Designing an antibody Fv against a Silvanigrellales histidine kinase domain protein

A phenylalanine on a helix, with hydrophobic neighbours on one side and glutamates on the other, is the most distinctive residue of this site. It belongs to a Silvanigrellales protein containing a signal transduction histidine kinase dimerisation/phosphoacceptor domain.

Target sequence, possibly one domain of the protein: MADQQTPEVIVNMVSLHLRELIHDVNNALFVAKGFLEELNEDTQGKRYMDPSFDHENFSDMVATINRNVEKIDQNLIKLRKFAKEDIFDKTGVPRPT

Starting Fv: VH: QVQLQESGPGLVKPSETLSLTCTVSGFSVSGYMLHWVRQAPGKGLEWLGVISRRGTTFYNTPFTSRLTISVDTSKNQFSLKLSSVTAADTAVYYCARRRGTYFDHWGQGTLVTVSS VL: EIVLTQSPDFQSVTPKEKVTITCRASQSVSNKLHWYQQKPDQSPKLLIKHASTLLSGIPSRFSGSGSGTDFTLTINSLEAEDAATYYCQQFDDVPITFGQGTKLEIK

Structure prediction before any mutation:
């Protein structure tokens, strides 16, 4: 059984969900950008040619970047579904003309 | 040789701002991500935050309104400011260098006591 | 936030015995789990990175295993200098978190 919500409550709920999605995207983006900067330093200095270079760590950073890009993509999928939701029919709020 | 050294006042009054500096040698602050971690007496390690090479910061949730991390590349230093301190902020404060997903070097730590 | 739970909190151990410390993550951290040793009045020291890779200069009696959510630090044939507090740490996601620590004492 769904309750009818006032426009103010609906706007606040939408704002909360948006902030959560933005927070998750920002976290994933920060991690991905940070590791990309680190990899760029490794390649610019040709550190990968040093016999002591930690190739496993380099590979793990690439994998971490890929996972965080995937997190961003999944959050964008959620955002697209959210943006397509027809709240006017569900809540009775009049459509803008 | 990689070294990190925290410095700053060991005693801070409640409601004031705790200010620390991490001086690094053996590497450039612009080439690595530097983090602040603290440890209350007898307690575990608590991550505070990080600054990126571009100056973008990320702070742990409890500190988002009170914490400022900054970098001075000309002095090869990182700084921490924590405003509105209470007794709960008494801790040993460490700066630490991150490589990948782990901290490979830590400073000696500096005890900051918040006392009324 | 990913919570890391270590077990036990404290253990008193006879020298030369095997010690096992566990770390459980509230969600998968893949291999992004690292172990640190902290002796009294010292800063933490990295022992093991990526769950199982021993750092250069760390005695071979230390080993790590696990992936995903369940991780183990093992000390084979404990020595007196191993008396310390041990922490696990993850960075699969922000914020970076540590386990609560496991304190080892020598009997």
């Amino acid at each position: 059984m769904a309750d009818q919500q006032t426009p103010e409550v609906i706007v606040n709920m939408v704002s909360l969900h948006l902030r959560e999605l933005i927070h998750d995207v920002n976290n994933a983006l920060f991690v991905a950008k940070g590791f990309l900067e680190e990899l760029n330093e490794d390649t610019q200095g040709k550190r990968y040619m040093d016999p002591s270079f930690d190739h496993e760590n380099f590979s793990d950073m690439v994998a971490t970047i890929n996972r965080n890009v995937e997190k961003i993509d999944q959050n964008l999928i959620k955002l697209r579904k959210f943006a397509k939701e027809d709240i006017f029919d569900k809540t009775g709020v009049p459509r803008p003309t | 040789q990689v070294q990190l050294q925290e410095s700053g006042p060991g005693l801070v009054k409640p409601s004031e701002t705790l200010s620390l500096t991490c001086t690094v040698s053996g590497f450039s602050v612009s080439g690595y991500m530097l983090h602040w971690v603290r440890q209350a007496p007898g307690k575990g390690l608590e991550w505070l935050g990080v600054i990126s090479r571009r100056g973008t910061t990320f702070y742990n949730t409890p500190f988002t309104s009170r914490l400022t991390i900054s970098v001075d590349t000309s002095k090869n230093q990182f700084s921490l400011k924590l405003s509105s301190v209470t007794a709960a902020d008494t801790a040993v404060y460490y700066c630490a260098r991150r490589r990948g997903t782990y901290f490979d070097h830590w400073g000696q730590g500096t005890l900051v006591t918040v006392s009324s | 936030e990913i919570v890391l739970t270590q077990s036990p909190d404290f253990q008193s151990v006879t020298p030369k015995e095997k010690v096992t410390i566990t770390c459980r993550a509230s969600q998968s951290v893949s291999n992004k789990l690292h172990w640190y040793q902290q002796k009294p009045d010292q800063s933490p020291k990295l022992l093991i990175k990526h769950a199982s890779t021993l750092l250069s200069g760390i005695p071979s009696r230390f080993s790590g295993s696990g992936s995903g959510t369940d991780f183990t630090l093992t000390i084979n044939s404990l020595e007196a200098e191993d008396a310390a507090t041990y922490y696990c740490q993850q960075f699969d996601d922000v914020p970076i978190t540590f386990g609560q620590g496991t304190k080892l004492e020598i009997k």

All structures and effects on binding here are computed predictions, not measurements. Numbering runs sequentially along each chain and follows no antibody scheme.

That phenylalanine is target F35, which in the starting model lies against heavy-chain R98 and T101 and light-chain F91. Target F30 and V31 extend the hydrophobic patch, while target E37, E38 and E41 face heavy-chain arginines. Along a second helix, target D60 and R67 meet the light chain.

1. Heavy-chain G31R/S52T gives a large predicted gain and becomes the running best. In CDR-H2, S52 only grazed target E37, whereas T52 rests against target F30. In CDR-H1, G31 hardly reached target E41, and R31 sits near target R47, a like-charge pairing that does not explain a gain. Elsewhere, heavy-chain M33 picks up target E38, and heavy-chain R99 reaches target D54 and N57. The benefit may come from this wider adjustment, and neither replacement can be credited alone.

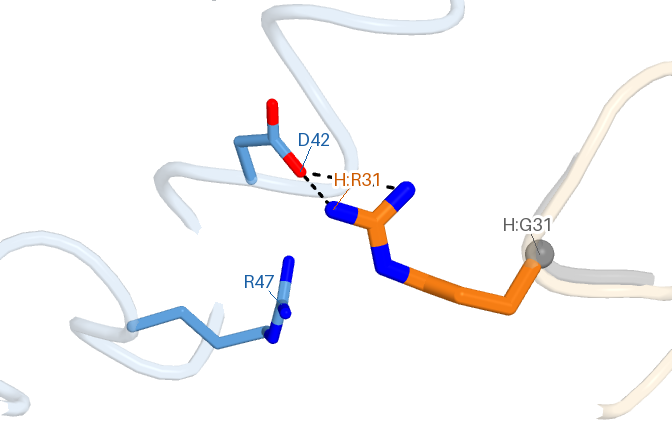
Heavy-chain G31R near target D42 and R47, with the old binder laid onto the new pose, the old side chain gray, the new one orange and target residues blue. In every panel, a dashed line is a polar contact in that particular model; the text goes by what most predictions agree on, which may be fewer bonds.

2. Light-chain F91N/V94S produces a large predicted loss. In the running best, these CDR-L3 residues cover the hydrophobic patch: F91 lies against target V31 and F35, and V94 against target N27, F30 and V31. The variant cannot be placed reliably on the target. Smaller polar side chains probably cover this surface poorly, though their separate effects are unknown.

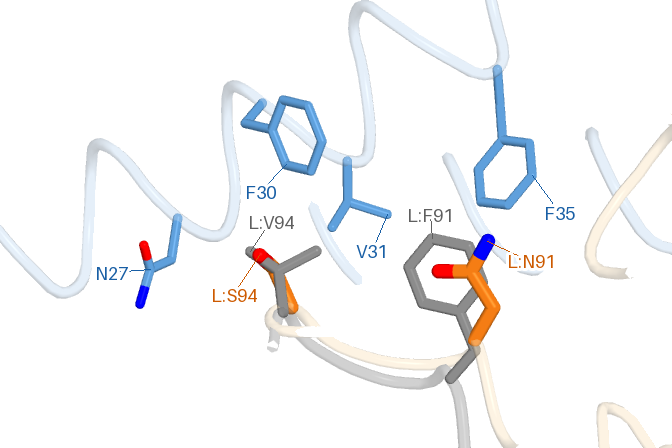
Light-chain F91N/V94S with target N27, F30, V31 and F35.

3. With light-chain K32Y, the result is a predicted gain, and the replacement is carried forward. This CDR-L1 lysine formed a salt bridge with target D60. The tyrosine instead hydrogen-bonds to the backbone of target A63 and lies against target R67. A ring that offers a flat face to arginine and a hydroxyl to the backbone plausibly suits this helix better, even though other hydrogen bonds to target D60 disappear.

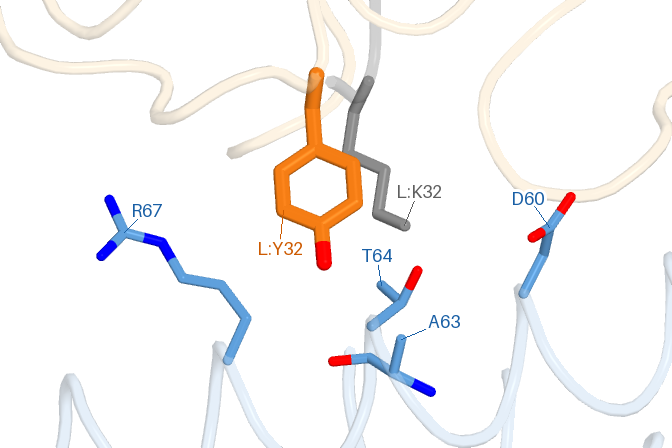
Light-chain K32Y with target D60, A63, T64 and R67.

4. Heavy-chain T57N leaves the prediction essentially unchanged and is not kept. The CDR-H2 threonine only brushed target F30, and the asparagine has no consistent partner. A swap between small polar residues at the margin seems to matter little.

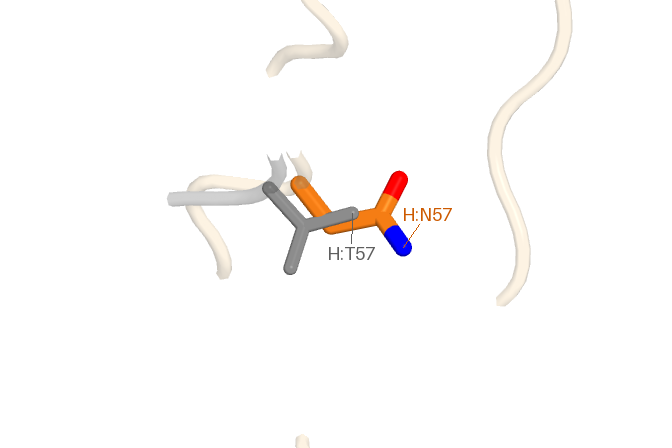
Heavy-chain T57N, with no target residue near enough to be drawn.

5. A large predicted loss follows heavy-chain R54K/F58V/R98G. Previously, R54 and F58 in CDR-H2 leaned on target E37 and F30 respectively, while R98 in CDR-H3 lay against target F35 and paired with target E38. No dependable complex emerges for the variant. Removing R98 is a reasonable suspect, since glycine offers neither bulk nor charge, but the other replacements may contribute.

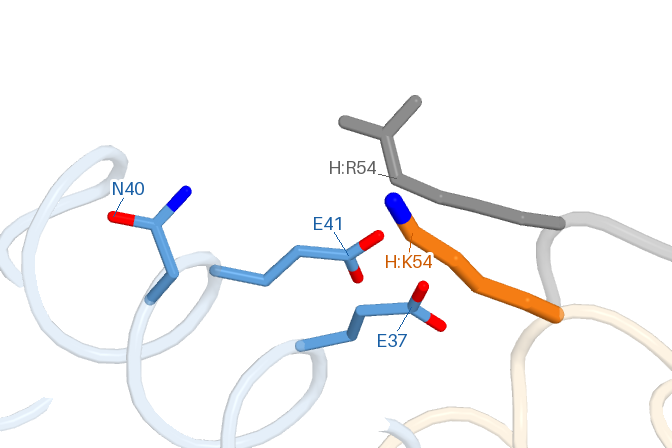
Heavy-chain R54K with target E37, N40 and E41.

6. Heavy-chain S30D is predicted to be about neutral, so the running best keeps its serine. The backbone at this CDR-H1 position hydrogen-bonds to target R47 in both designs, and the aspartate adds a salt bridge to the same residue. Charge pairs at a rim often yield little because both partners already interact well with water, which may be the case here.

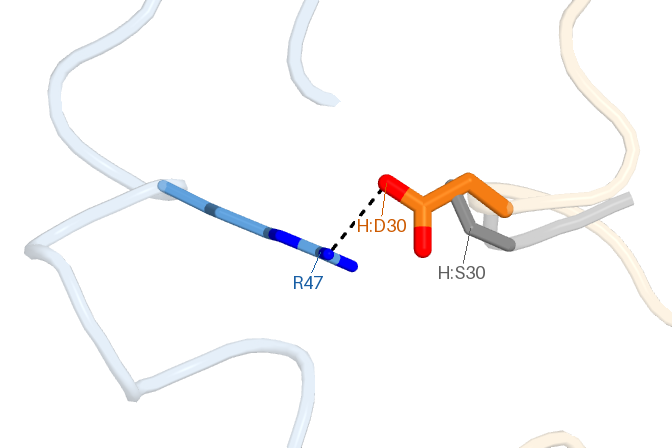
Heavy-chain S30D with target R47.

7. For heavy-chain G100L, the outcome is a large predicted loss. This CDR-H3 glycine made a backbone hydrogen bond to target N57, and with leucine the Fv has no well-defined placement. The likely reading is that the loop passes too close to the target to fit a side chain, or needs a backbone shape that glycine adopts most easily.

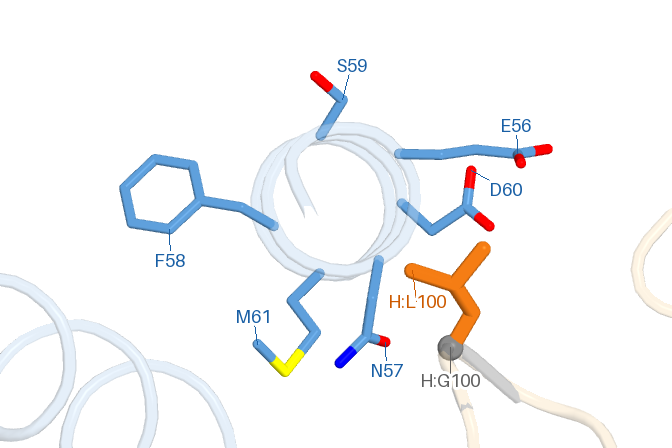
Heavy-chain G100L laid onto the earlier design's pose, with target E56, N57, F58, S59, D60 and M61.

8. Heavy-chain M33H leads to a large predicted loss. The CDR-H1 methionine rested against target E38, and the variant's complex is too uncertain to read contacts from. Histidine is shorter, more rigid and usually uncharged, so it may lose the fit of a flexible chain without offering the glutamate much in return.

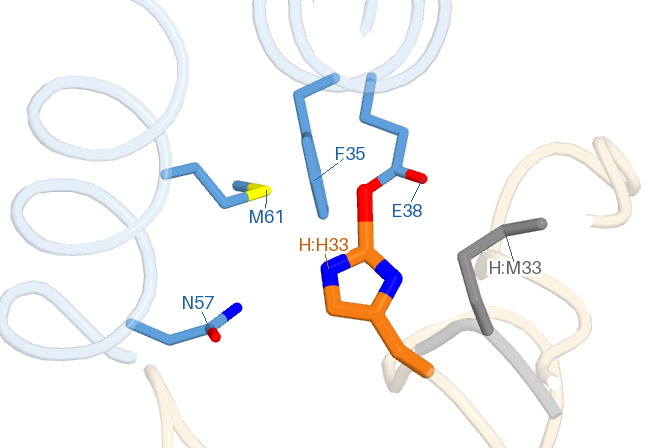
Heavy-chain M33H with target F35, E38, N57 and M61.

9. Combining heavy-chain R98I with light-chain D92E brings a large predicted loss. Isoleucine keeps neither the arginine's contact with target F35 nor its salt bridge to target E38. Light-chain E92, by contrast, preserves the aspartate's pairing with target R67 and K71. Heavy-chain CDR-H1 also loses polar links to target R47, D50 and D54. The contacts point toward R98I as the cause, although it is not tested alone.

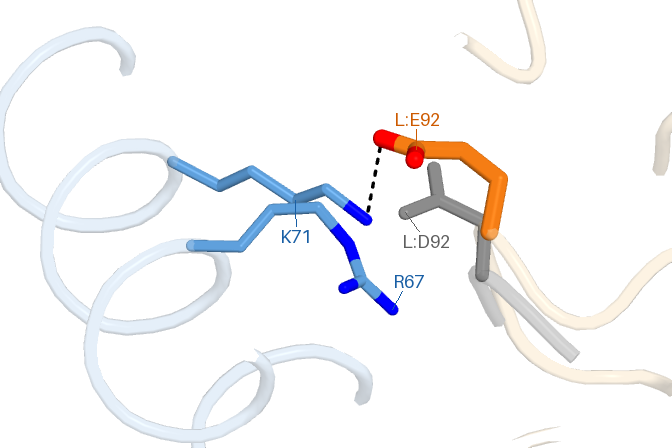
Light-chain D92E with target R67 and K71.

10. Heavy-chain Y32K comes out as a predicted loss. The CDR-H1 tyrosine lay against target D54 and hydrogen-bonded to it, while the lysine finds no lasting contact despite its complementary charge. Neighbouring heavy-chain S30 and R31 also lose their respective links to target R47 and D50, suggesting that the ring helps seat this stretch against the target's loop.

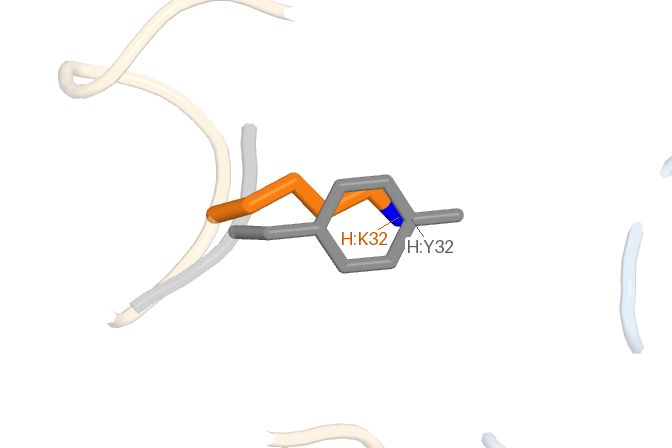
Heavy-chain Y32K, with the old binder laid onto the new pose and no target residue near enough to be drawn.

11. Heavy-chain Y32N, at the same position, also gives a predicted loss. Asparagine fails to hold target D54, and the backbone hydrogen bond from heavy-chain S30 to target R47 again disappears. Taken with the lysine result, this suggests that hydrogen-bonding ability is insufficient without tyrosine's reach and shape.

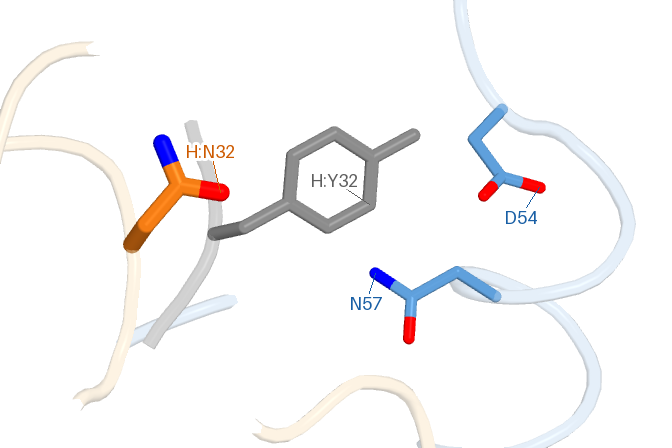
Heavy-chain Y32N with target D54 and N57.

12. The variant carrying heavy-chain R54W/G100D and light-chain F91M shows a large predicted loss. The original residues touched target E37, N57 and the V31 and F35 patch respectively, and no trustworthy arrangement is found after the change. Losing the glycine could be enough, given variant 7, and aspartate would also bring negative charge near target D60. The individual effects cannot be separated.

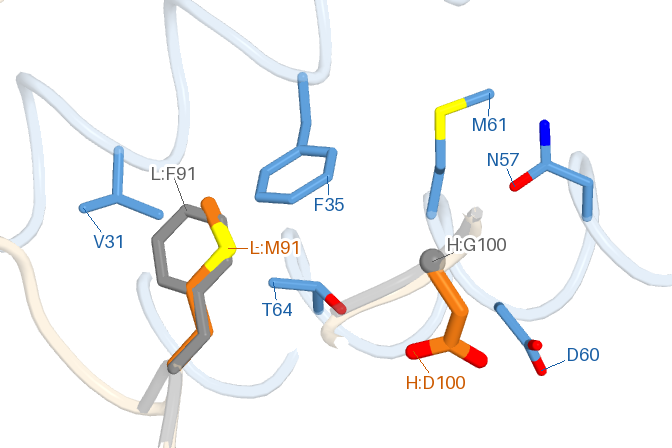
Heavy-chain G100D and light-chain F91M laid onto the earlier design's pose, with target V31, F35, N57, D60, M61 and T64.

13. Heavy-chain G100W together with light-chain Y32W yields a large predicted loss. The glycine's hydrogen bond to target N57 and the tyrosine's contacts with target A63 and R67 are at stake, but the new complex is too poorly defined to follow them. Tryptophan at heavy-chain position 100 would fit the earlier inference of crowding or backbone strain, so this says little about tryptophan at light-chain position 32.

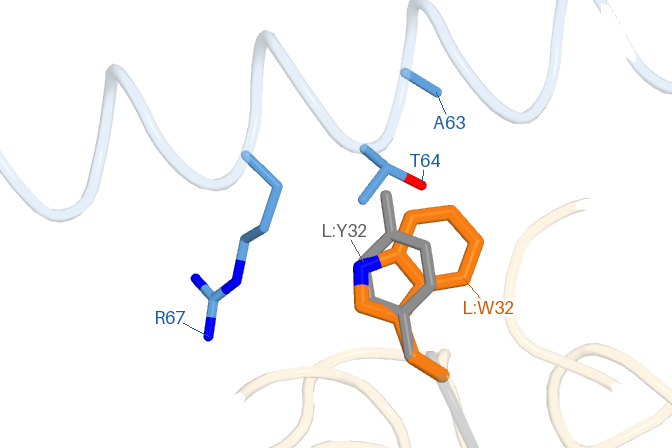
Light-chain Y32W laid onto the earlier design's pose, with target A63, T64 and R67.

14. Heavy-chain M33R/Y102R with light-chain D93S gives a predicted gain, and all three enter the running best. Heavy-chain R33 keeps methionine's contact with target E38, adds salt bridges to target E38 and E41, and hydrogen-bonds to the backbone of target G34. In CDR-H3, Y102 scarcely met target D60, whereas R102 pairs with target E56 and D60. Light-chain S93 gives up the aspartate's hydrogen bond to target N27. Long cationic side chains reaching acidic surfaces are a plausible explanation, though no replacement is isolated.

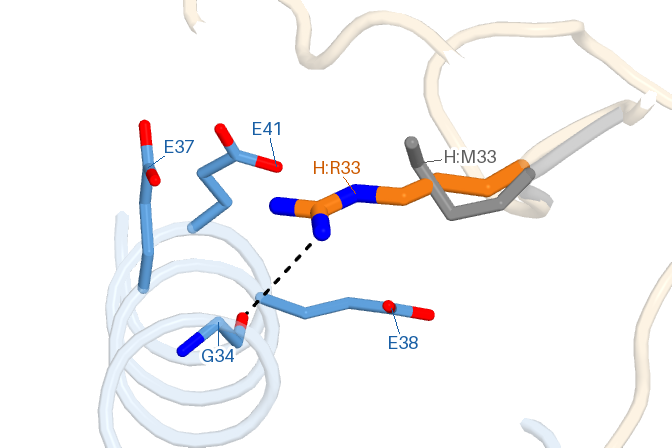
Heavy-chain M33R with target G34, E37, E38 and E41.

15. Heavy-chain R53D results in a large predicted loss. This CDR-H2 arginine formed a salt bridge with target E41, despite sitting near target R47. Aspartate still touches that glutamate but now presents a like charge. Little else changes, so turning attraction into repulsion is the likely cause.

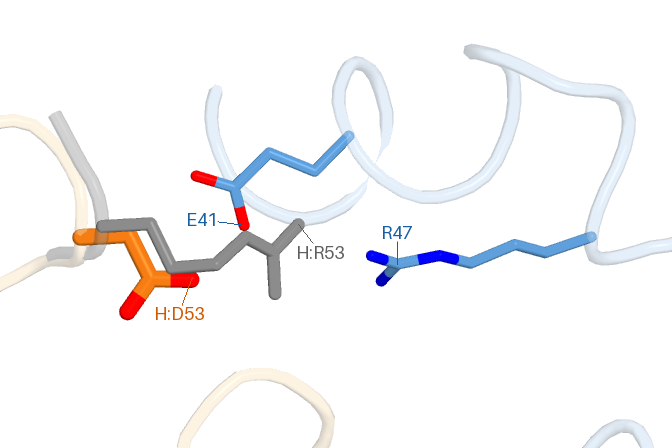
Heavy-chain R53D with target E41 and R47.

16. From light-chain F91L comes a large predicted loss. Phenylalanine spanned target V31 and F35, while leucine makes no persistent contact. The effect spreads, with salt bridges lost between heavy-chain R98 and target E38, and between heavy-chain R33 and target E41. Hydrophobicity alone appears insufficient: the ring's size and flatness probably help position both chains, consistent with the variants containing asparagine or methionine here.

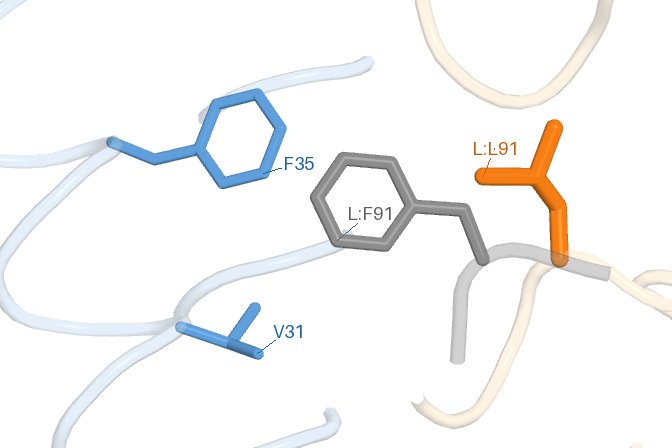
Light-chain F91L with target V31 and F35.

17. Heavy-chain R99H/R102K plus light-chain F91I amounts to a large predicted loss. H99 still touches target N57 but lacks the arginine's salt bridges to target D54 and E56. K102 does not retain the pairing with target E56 and D60, and I91 lets go of target V31 and F35. The Fv shifts, and heavy-chain Y32 leaves target D54. Since replacing light-chain F91 alone can be so costly, the heavy-chain share is uncertain.

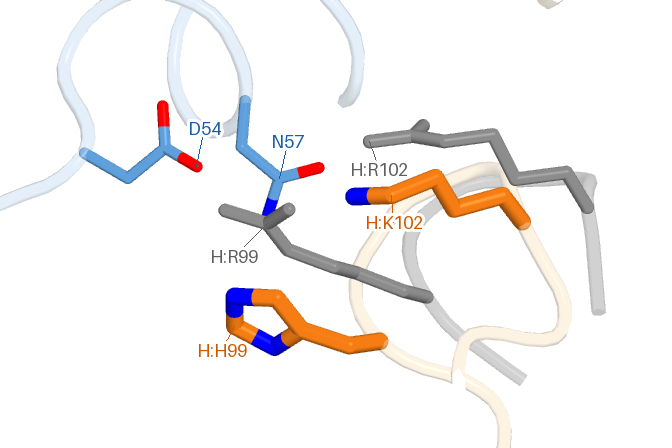
Heavy-chain R99H/R102K with target D54 and N57, the old binder laid onto the new pose.

The best design overall is variant 14, a large predicted gain over the start with a confidently modelled interface. It carries heavy-chain G31R/M33R/S52T/Y102R and light-chain K32Y/D93S.

Final Fv: VH: QVQLQESGPGLVKPSETLSLTCTVSGFSVSRYRLHWVRQAPGKGLEWLGVITRRGTTFYNTPFTSRLTISVDTSKNQFSLKLSSVTAADTAVYYCARRRGTRFDHWGQGTLVTVSS VL: EIVLTQSPDFQSVTPKEKVTITCRASQSVSNYLHWYQQKPDQSPKLLIKHASTLLSGIPSRFSGSGSGTDFTLTINSLEAEDAATYYCQQFDSVPITFGQGTKLEIK

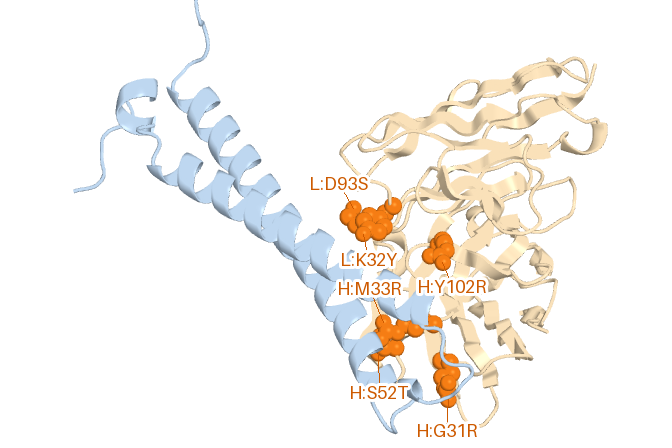
The whole final complex, with the target pale blue, the binder pale orange and side chains that differ from the start shown as orange spheres.

Against this target, the predictions favor a covered hydrophobic patch flanked by matched charges. Light-chain F91 supplies an aromatic ring over target V31 and F35, with light-chain V94 and heavy-chain F58 extending the cover to target F30. Arginines suit the acidic surfaces: heavy-chain positions 33, 53 and 98 face target E38 and E41, while heavy-chain 99 and 102 face target D54, E56 and D60. Among these arginines, only R53 is tested by a single replacement, so the case for the others rests on contacts and combined variants. The basic end of the site, target R67 and K71, is met by an acid at light-chain position 92.

The predictions also favor tyrosine at position 32 of both chains, the heavy-chain one for target D54 and the light-chain one for target A63 and R67, along with glycine at heavy-chain position 100 beside target N57. They argue against adding a side chain at that glycine, trading light-chain F91 for an aliphatic or polar residue, putting lysine or asparagine at heavy-chain 32 or histidine at heavy-chain 33, and placing an acid opposite target E41. The polar swaps tried at the rim, at heavy-chain positions 30 and 57, make little predicted difference.